Fitting a minibinder to a FixJ family response regulator

A surface that mixes oily side chains with charged ones poses a chemical problem: a binder must cover the first without stranding the second away from water. The site here, on a FixJ family two-component response regulator from Burkholderiaceae, was such a surface. Leucines, an isoleucine, a valine and a loop carrying proline and phenylalanine lay among serines, aspartates, lysines and an arginine.

Target sequence, possibly a single domain of the protein: MAIVYLVDDDALIRRSLAGLLKSAGHTATCFESGEAFLASETVAQACCILLDLKLGGMNGLDVQRALIERGTAIPVIFISSHGEEEVVDKALRQGAIAFFHKPFSVDRILALIDEIGTRQRSAASPS

Starting binder, 63 residues: SRRERLIEEFRKKLLAESDDPEEVDVFIAFLRKQGLSEEMLIDYFRAWMRYVRMERRERRAQQ

Structure prediction before any mutation:
């Protein structure tokens, strides 16, 4: 299925979303901060990154920028408790494929992840 | 409240099948922190029950 990276400083979110992802046949690799995620030995096997906009250290936009600077092409999906239109617009202009406000529908986010995984499988092996 | 009764019912059902009661308590705390409608709560519960049942099956397969 798909490997999903999850970056959120809230342990309840990380643990609960990991279980929800697993219920759909995915695996989750979780990080408690943007710094921990960027410092990790990242394998380019991830289908997408679920990235909290509000993090205690580096915010989600800073993480997105760091990924761009590294030339990382992995799709970024933001999640946020609040989203000023200006910040949401910036995230999308920088290339995020989606932005979900908390509280979000579990079915909608799982459906998007399934769609991304299907597109990547089709692009990698069109026959 | 009606929402709290629903969440407590979910908690009891999850605990009955889970091998990890702390994890259930974490999930219930997550549900309580979210401003979820009853419909959304039911969707989260169904997904989490699938997860609990999958984890139990995997554990038994390794014995």

All structures and binding effects described here were predicted by computer, not measured in a laboratory.

The binder met the site mainly with its second and third helices. On helix 2, V26, A29 and F30 gathered around target L12, while E22 and K33 formed salt bridges with target R15 and D10. Binder L36, in the connecting loop, and M40 rested on target P103. Along helix 3, Y44, W48 and Y51 covered a stretch from target V106 across L20 to K22 and S23.

At each step, a script mutated the running best, and the result was compared with that design. Mutations always refer to the binder.

Step 1. R50S was predicted to be harmful. The helix 3 arginine had only grazed target S23, as did the serine, but neighboring binder Y51 lost its packing against S23. The long side chain may have helped position this part of the helix. The starting design remained the running best.

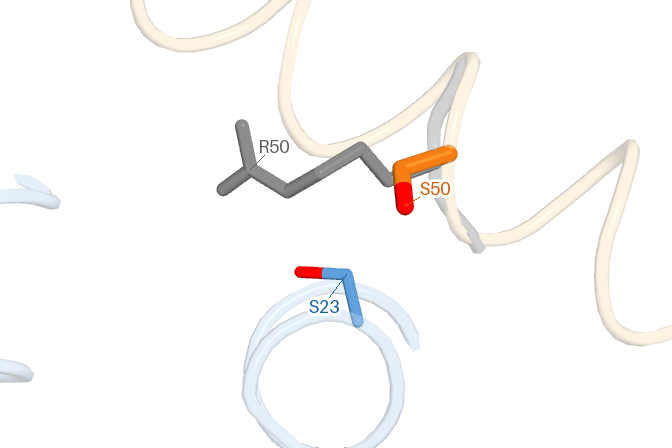
R50S beside target S23, with the old side chain in gray, the new one in orange and target residues in blue. In every panel, a dashed line is a polar contact in that particular model; a bond that most other predictions lack is treated as absent in the text.

Step 2. Y51I brought a large predicted loss and was dropped. The tyrosine, on helix 3, had lain across target G19, K22 and S23, and with isoleucine the model could not place the binder reliably. Glycine leaves an open patch on a helix that a flat ring can cover, and a shorter, branched side chain was probably a poor substitute.

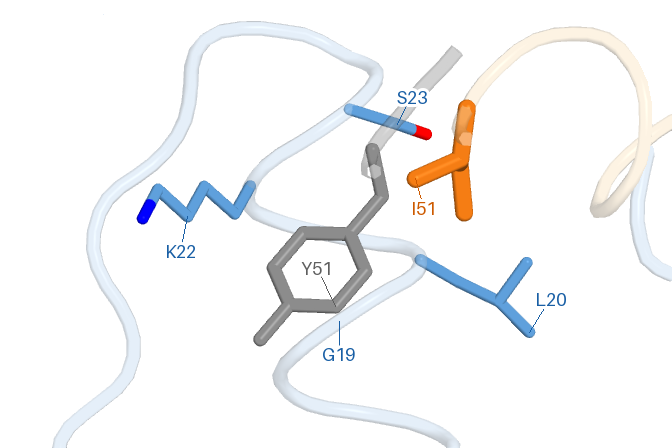
Y51I with target G19, L20, K22 and S23.

Step 3. With F27H/Q34W, computed binding went down sharply. Both helix 2 residues had made only glancing contact, F27 with target S16 and Q34 with target I13, K102 and P103. The mutant had no dependable bound structure and was discarded. Either the more polar histidine or the bulky tryptophan could have been responsible.

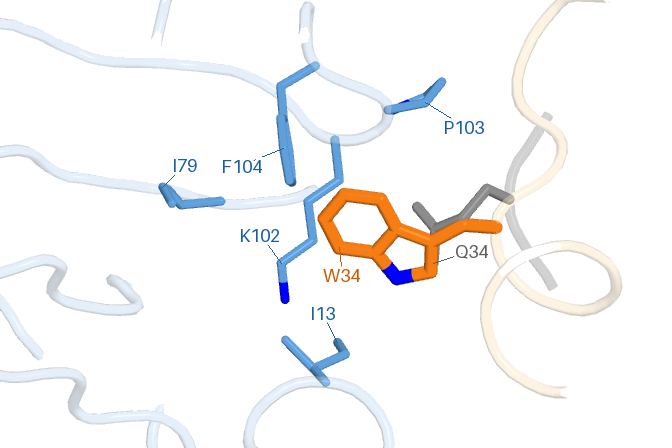
Q34W with target I13, I79, K102, P103 and F104.

Step 4. E23D/W48F made the binder less likely to bind, by the model. On helix 2, D23 formed a salt bridge with target R15, which the glutamate had only brushed. On helix 3, F48 kept the tryptophan's contact with target L20 but no longer covered S16 and G19. Elsewhere, binder E22 and A47 gained contacts with target R15 and S23, while binder F30 left target L12. Lost aromatic coverage may have outweighed the additions, and neither mutation was kept.

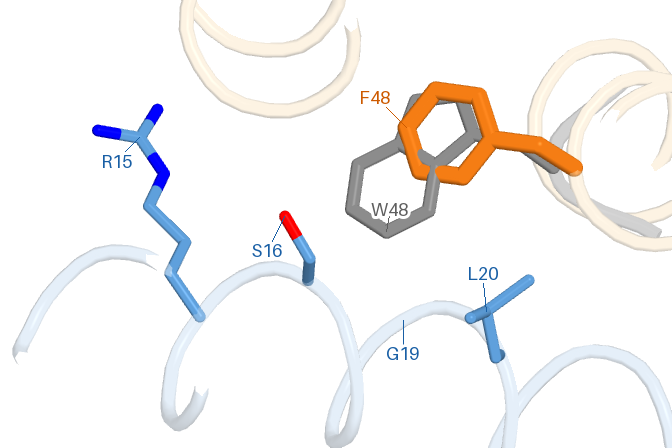
W48F with target R15, S16, G19 and L20.

Step 5. Q34K/L36E was predicted to be strongly deleterious and was rejected. Loop residue L36 had rested against target P103, with Q34 at the fringe of the same patch, and the mutant could not be positioned with confidence. Placing charges beside a nonpolar proline, and a lysine near target K102, may have been costly, though the two mutations were not separated.

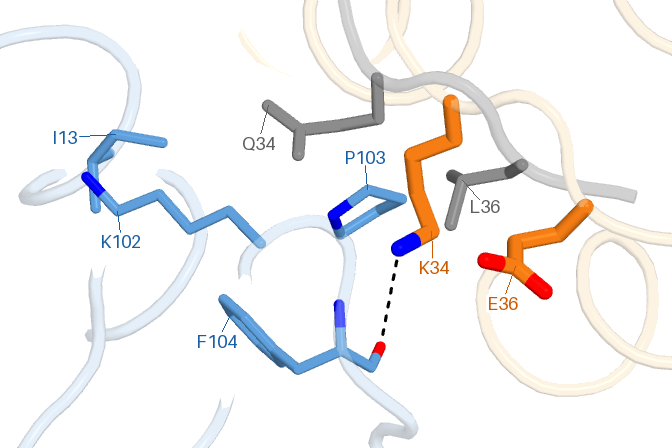
Q34K/L36E with target I13, K102, P103 and F104.

Step 6. A large predicted loss followed A29E/A47L, leaving the running best unchanged. A29, on helix 2, had touched target L12, and A47, on helix 3, had sat just within reach of target L20 and S23. No reliable complex emerged. Glutamate added charge beside a leucine, while the new leucine added bulk where there may have been little room.

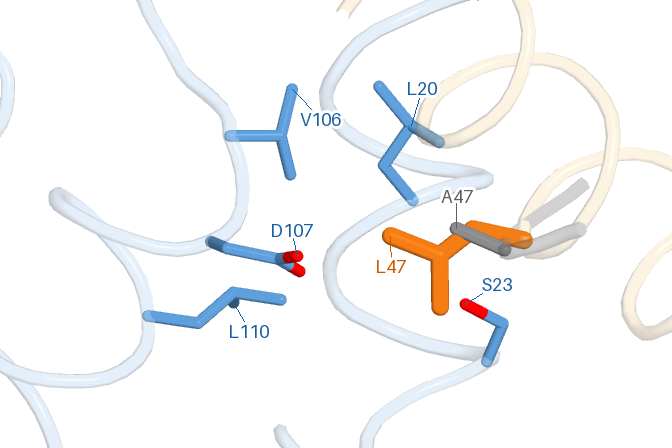
A47L with target L20, S23, V106, D107 and L110.

Step 7. V26A/Y44E was predicted to be very harmful and was set aside. V26 had packed against target L12 and R15. Y44 had nestled against target L20 and V106 while hydrogen bonding to the backbone of target F104. The mutant found no convincing placement. Putting a carboxylate among nonpolar side chains looked the likelier cause, although the valine had been trimmed too.

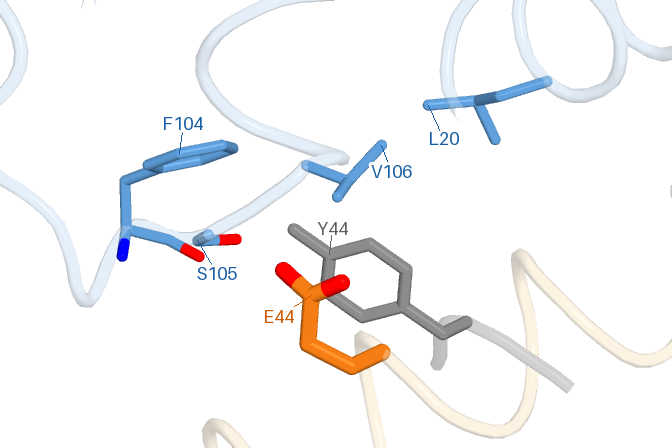
Y44E with target L20, F104, S105 and V106.

Step 8. D43E was predicted to be helpful. The helix 3 aspartate had sat near the like charge of target D107 with no compensating contact. Glutamate was still close to that charge, but it hydrogen bonded to target S105 and packed against D107. One extra methylene apparently let the carboxylate reach a partner. This design became the running best.

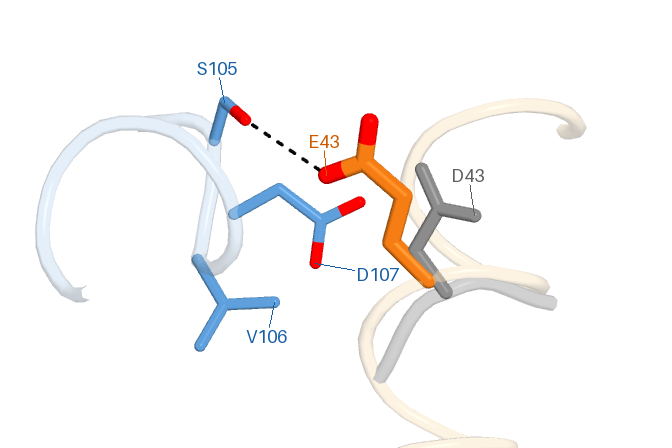
D43E with target S105, V106 and D107.

Step 9. Computed binding fell steeply with E43S/W48M. Serine removed the charge repulsion and hydrogen bonded to target D107, but gave up the bond to target S105. Methionine hardly reached target L20, whereas tryptophan had spanned S16, G19 and L20, and binder F27 moved against target S16. As in step 4, shrinking residue 48 accompanied a predicted loss, though S43 may have shared the blame. The pair was not kept.

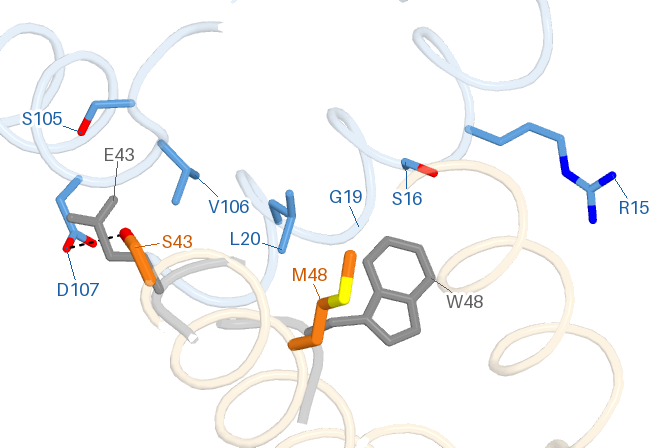
E43S/W48M with target R15, S16, G19, L20 and S105 through D107.

Step 10. Q34M gave a predicted gain. Where glutamine had skimmed the surface, methionine settled against target K102, P103 and F104, and binder F30 picked up target L20. A flexible, nonpolar side chain plausibly suited the proline and phenylalanine rings and the hydrocarbon stem of the lysine. M34 joined E43 in the running best.

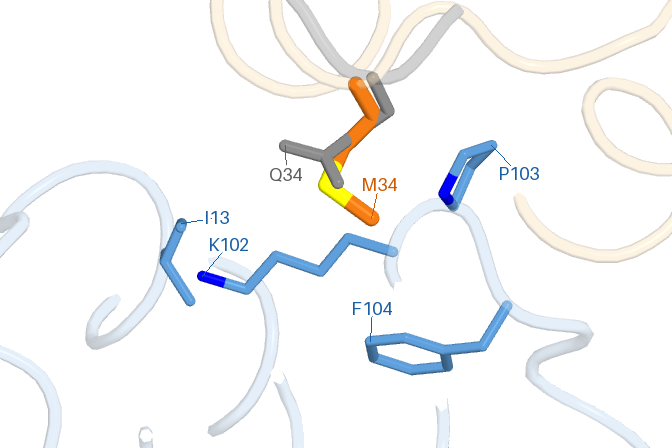
Q34M with target I13, K102, P103 and F104.

Step 11. V26W was predicted to be neutral. In the running best, the valine packed only against target R15. Tryptophan reached target L12 as well, as did binder F30, but binder E22 lost its salt bridge to R15. The added packing brought no evident benefit, so valine stayed.

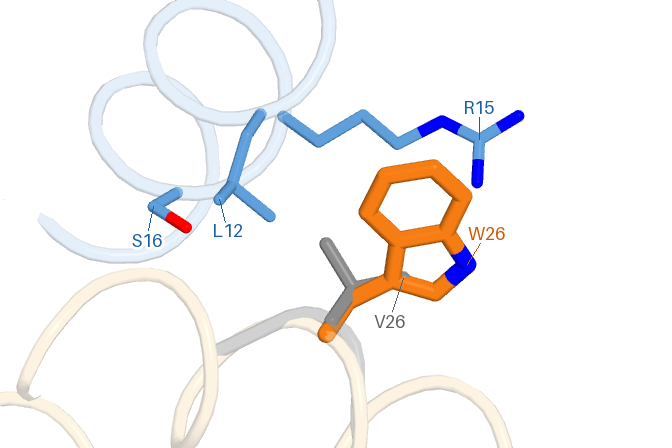
V26W with target L12, R15 and S16.

Step 12. Y44H left the binder far less likely to bind, by the model. Histidine preserved the hydrogen bond to the backbone of target F104 and packed against target F104 and V106, but lost target L20. The hydrogen bond was evidently not enough, and the position seemed to need tyrosine's larger, less polar ring. Y44 was retained.

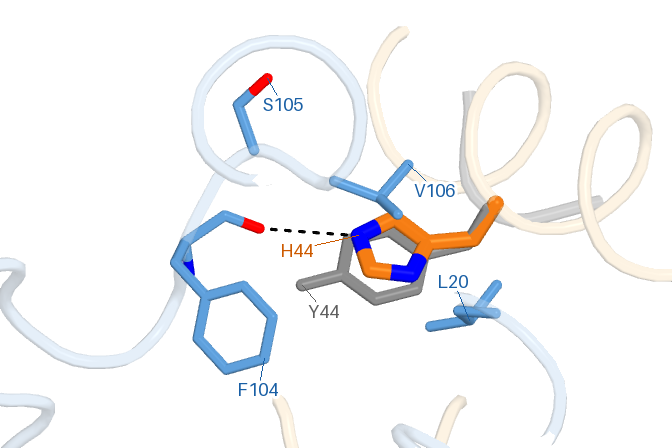
Y44H with target L20, F104, S105 and V106.

Step 13. E22Q was predicted to be harmless, but no improvement, and was not adopted. The helix 2 glutamate had formed a salt bridge with target R15, while glutamine made no lasting contact. Ion pairs at an interface's edge compete with water, which may explain why this one counted for so little.

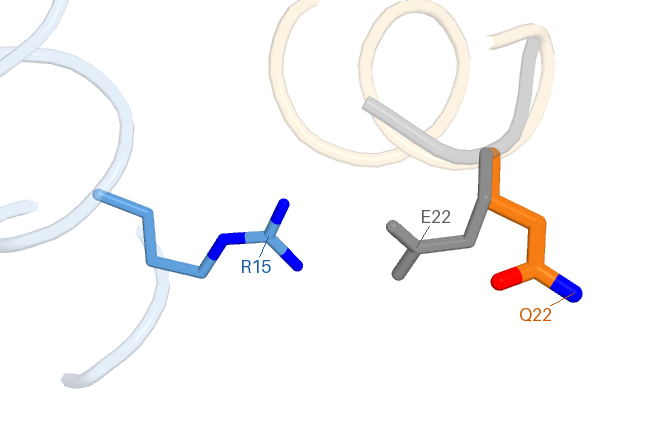
E22Q with target R15.

Step 14. A29N/F30Y produced a large predicted loss. Asparagine touched target L12 just as alanine had. Tyrosine kept target I13 and S16 but traded L20 for L12, and distant binder M54 came away from target S23. A hydroxyl pushed into a nonpolar patch could have shifted the binder, while asparagine, a poor helix former, could have weakened helix 2. Both were discarded.

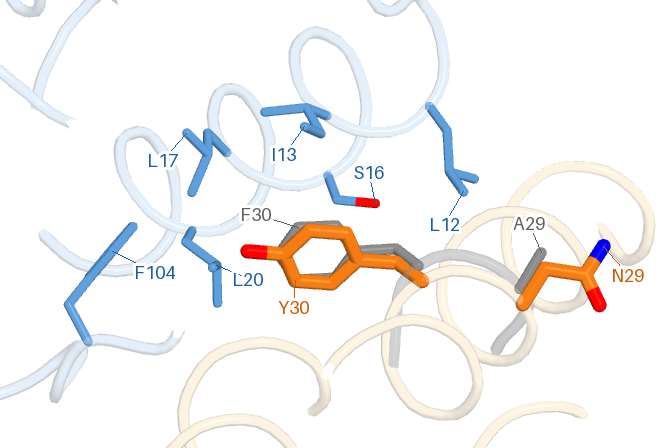
A29N/F30Y with target L12, I13, S16, L17, L20 and F104.

Step 15. F27H, this time alone, was predicted to be strongly deleterious, and phenylalanine stayed. F27 made only slight contact with target S16 and L20, yet the mutant had no trustworthy bound structure. Those contacts did not explain so large an effect, and the ring may instead have supported the binder's own fold. F27H could thus have accounted for step 3, leaving Q34W unresolved.

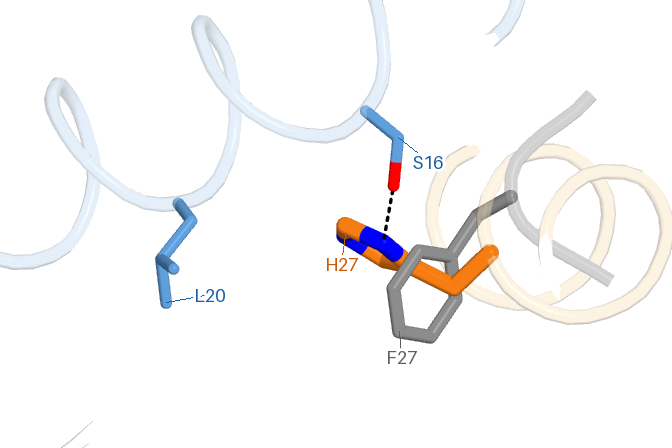
F27H with target S16 and L20.

Step 16. V26A by itself left computed binding about the same and was not carried forward. Alanine still touched target R15. With tryptophan also tolerated, size seemed to matter little here. That pointed to Y44E as the main trouble in step 7, although the running best had changed since then.

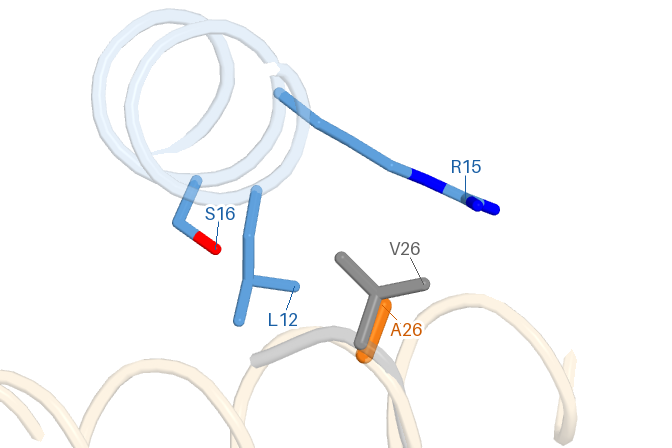
V26A with target L12, R15 and S16.

Step 17. A29E alone was predicted to be neutral, so alanine remained. Glutamate kept the contact with target L12, perhaps using its methylenes while its charge faced water. Suspicion for step 6 therefore shifted to A47L, though that mutation was never tested singly.

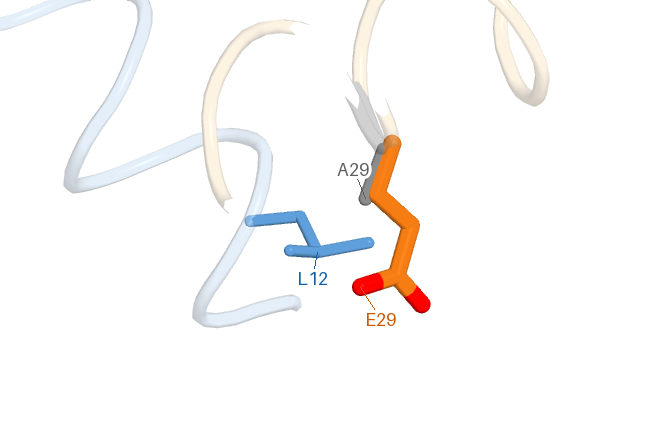
A29E with target L12.

Step 18. L36P/I42R was predicted to be beneficial. Proline made less contact with target P103 than leucine had, and residue 42, on helix 3, had no steady target contact before or after. The new contacts arose nearby: binder E43 packed against target S105, and binder R46 formed a salt bridge with target D107. A stiffer loop or a changed helix surface may have adjusted helix 3, but neither mutation could be credited alone. Both entered the running best.

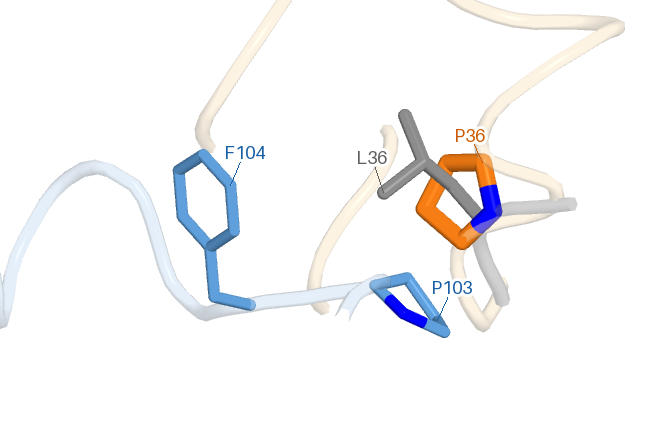
L36P with target P103 and F104.

Step 19. Computed binding went down with M34Q/E43S. Glutamine held on to target K102 but let go of P103 and F104. Serine hydrogen bonded to target D107, losing glutamate's bonds to target S105 and the backbone of V106 and D107. Binder F30 slid from target L20 to L12, binder M40 left target S105, and the salt bridge from binder R46 disappeared. The result fitted the predicted gains of steps 8 and 10, and M34 and E43 stayed.

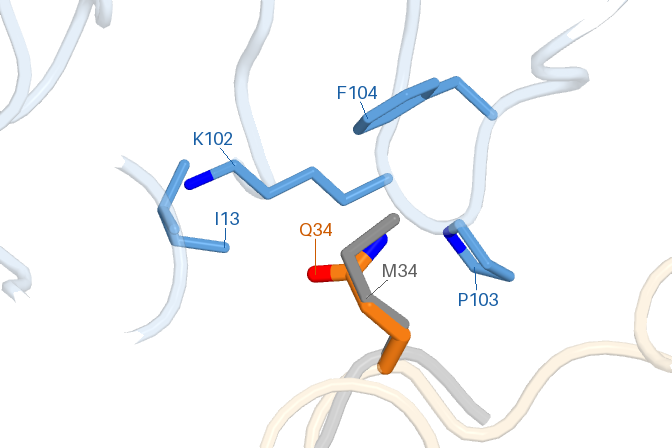
M34Q with target I13, K102, P103 and F104.

The best design overall came from step 18 and carried Q34M/L36P/I42R/D43E. It was far more likely to bind than the starting design, by the model, and its interface was predicted with confidence.

Final binder: SRRERLIEEFRKKLLAESDDPEEVDVFIAFLRKMGPSEEMLREYFRAWMRYVRMERRERRAQQ

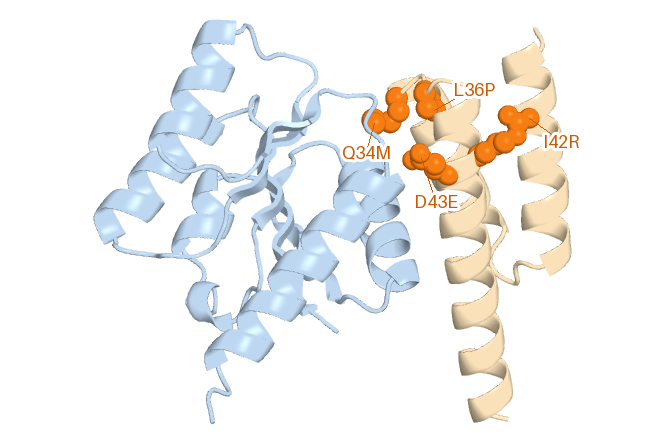
The whole final complex, with the target in pale blue, the binder in pale orange and side chains that differ from the start as orange spheres.

The predictions favored a binder that covered the target's nonpolar center with aromatic rings. The clearest cases were Y44, against target L20 and V106, and Y51, over target G19, K22 and S23. W48 and F30 also appeared worth keeping, though they were changed only in pairs. Binder F27 and R50 mattered more than their light initial contacts suggested, and R50 ended up hydrogen bonded to target S23.

Around the target's K102 to D107 segment, the model preferred a flexible, nonpolar methionine at binder position 34 and a glutamate at 43, long enough to reach target S105 and the adjoining backbone. P36 and R42 were favored as a pair. Binder positions 22, 26 and 29 tolerated the single substitutions tried and offered no predicted gain.

The predictions argued against smaller or more polar replacements for the central aromatics and, less certainly, against bulk at binder position 47 or charges at 34 and 36. Above all, they favored keeping target L20 and its neighbors covered, with polar side chains placed where they could reach a partner.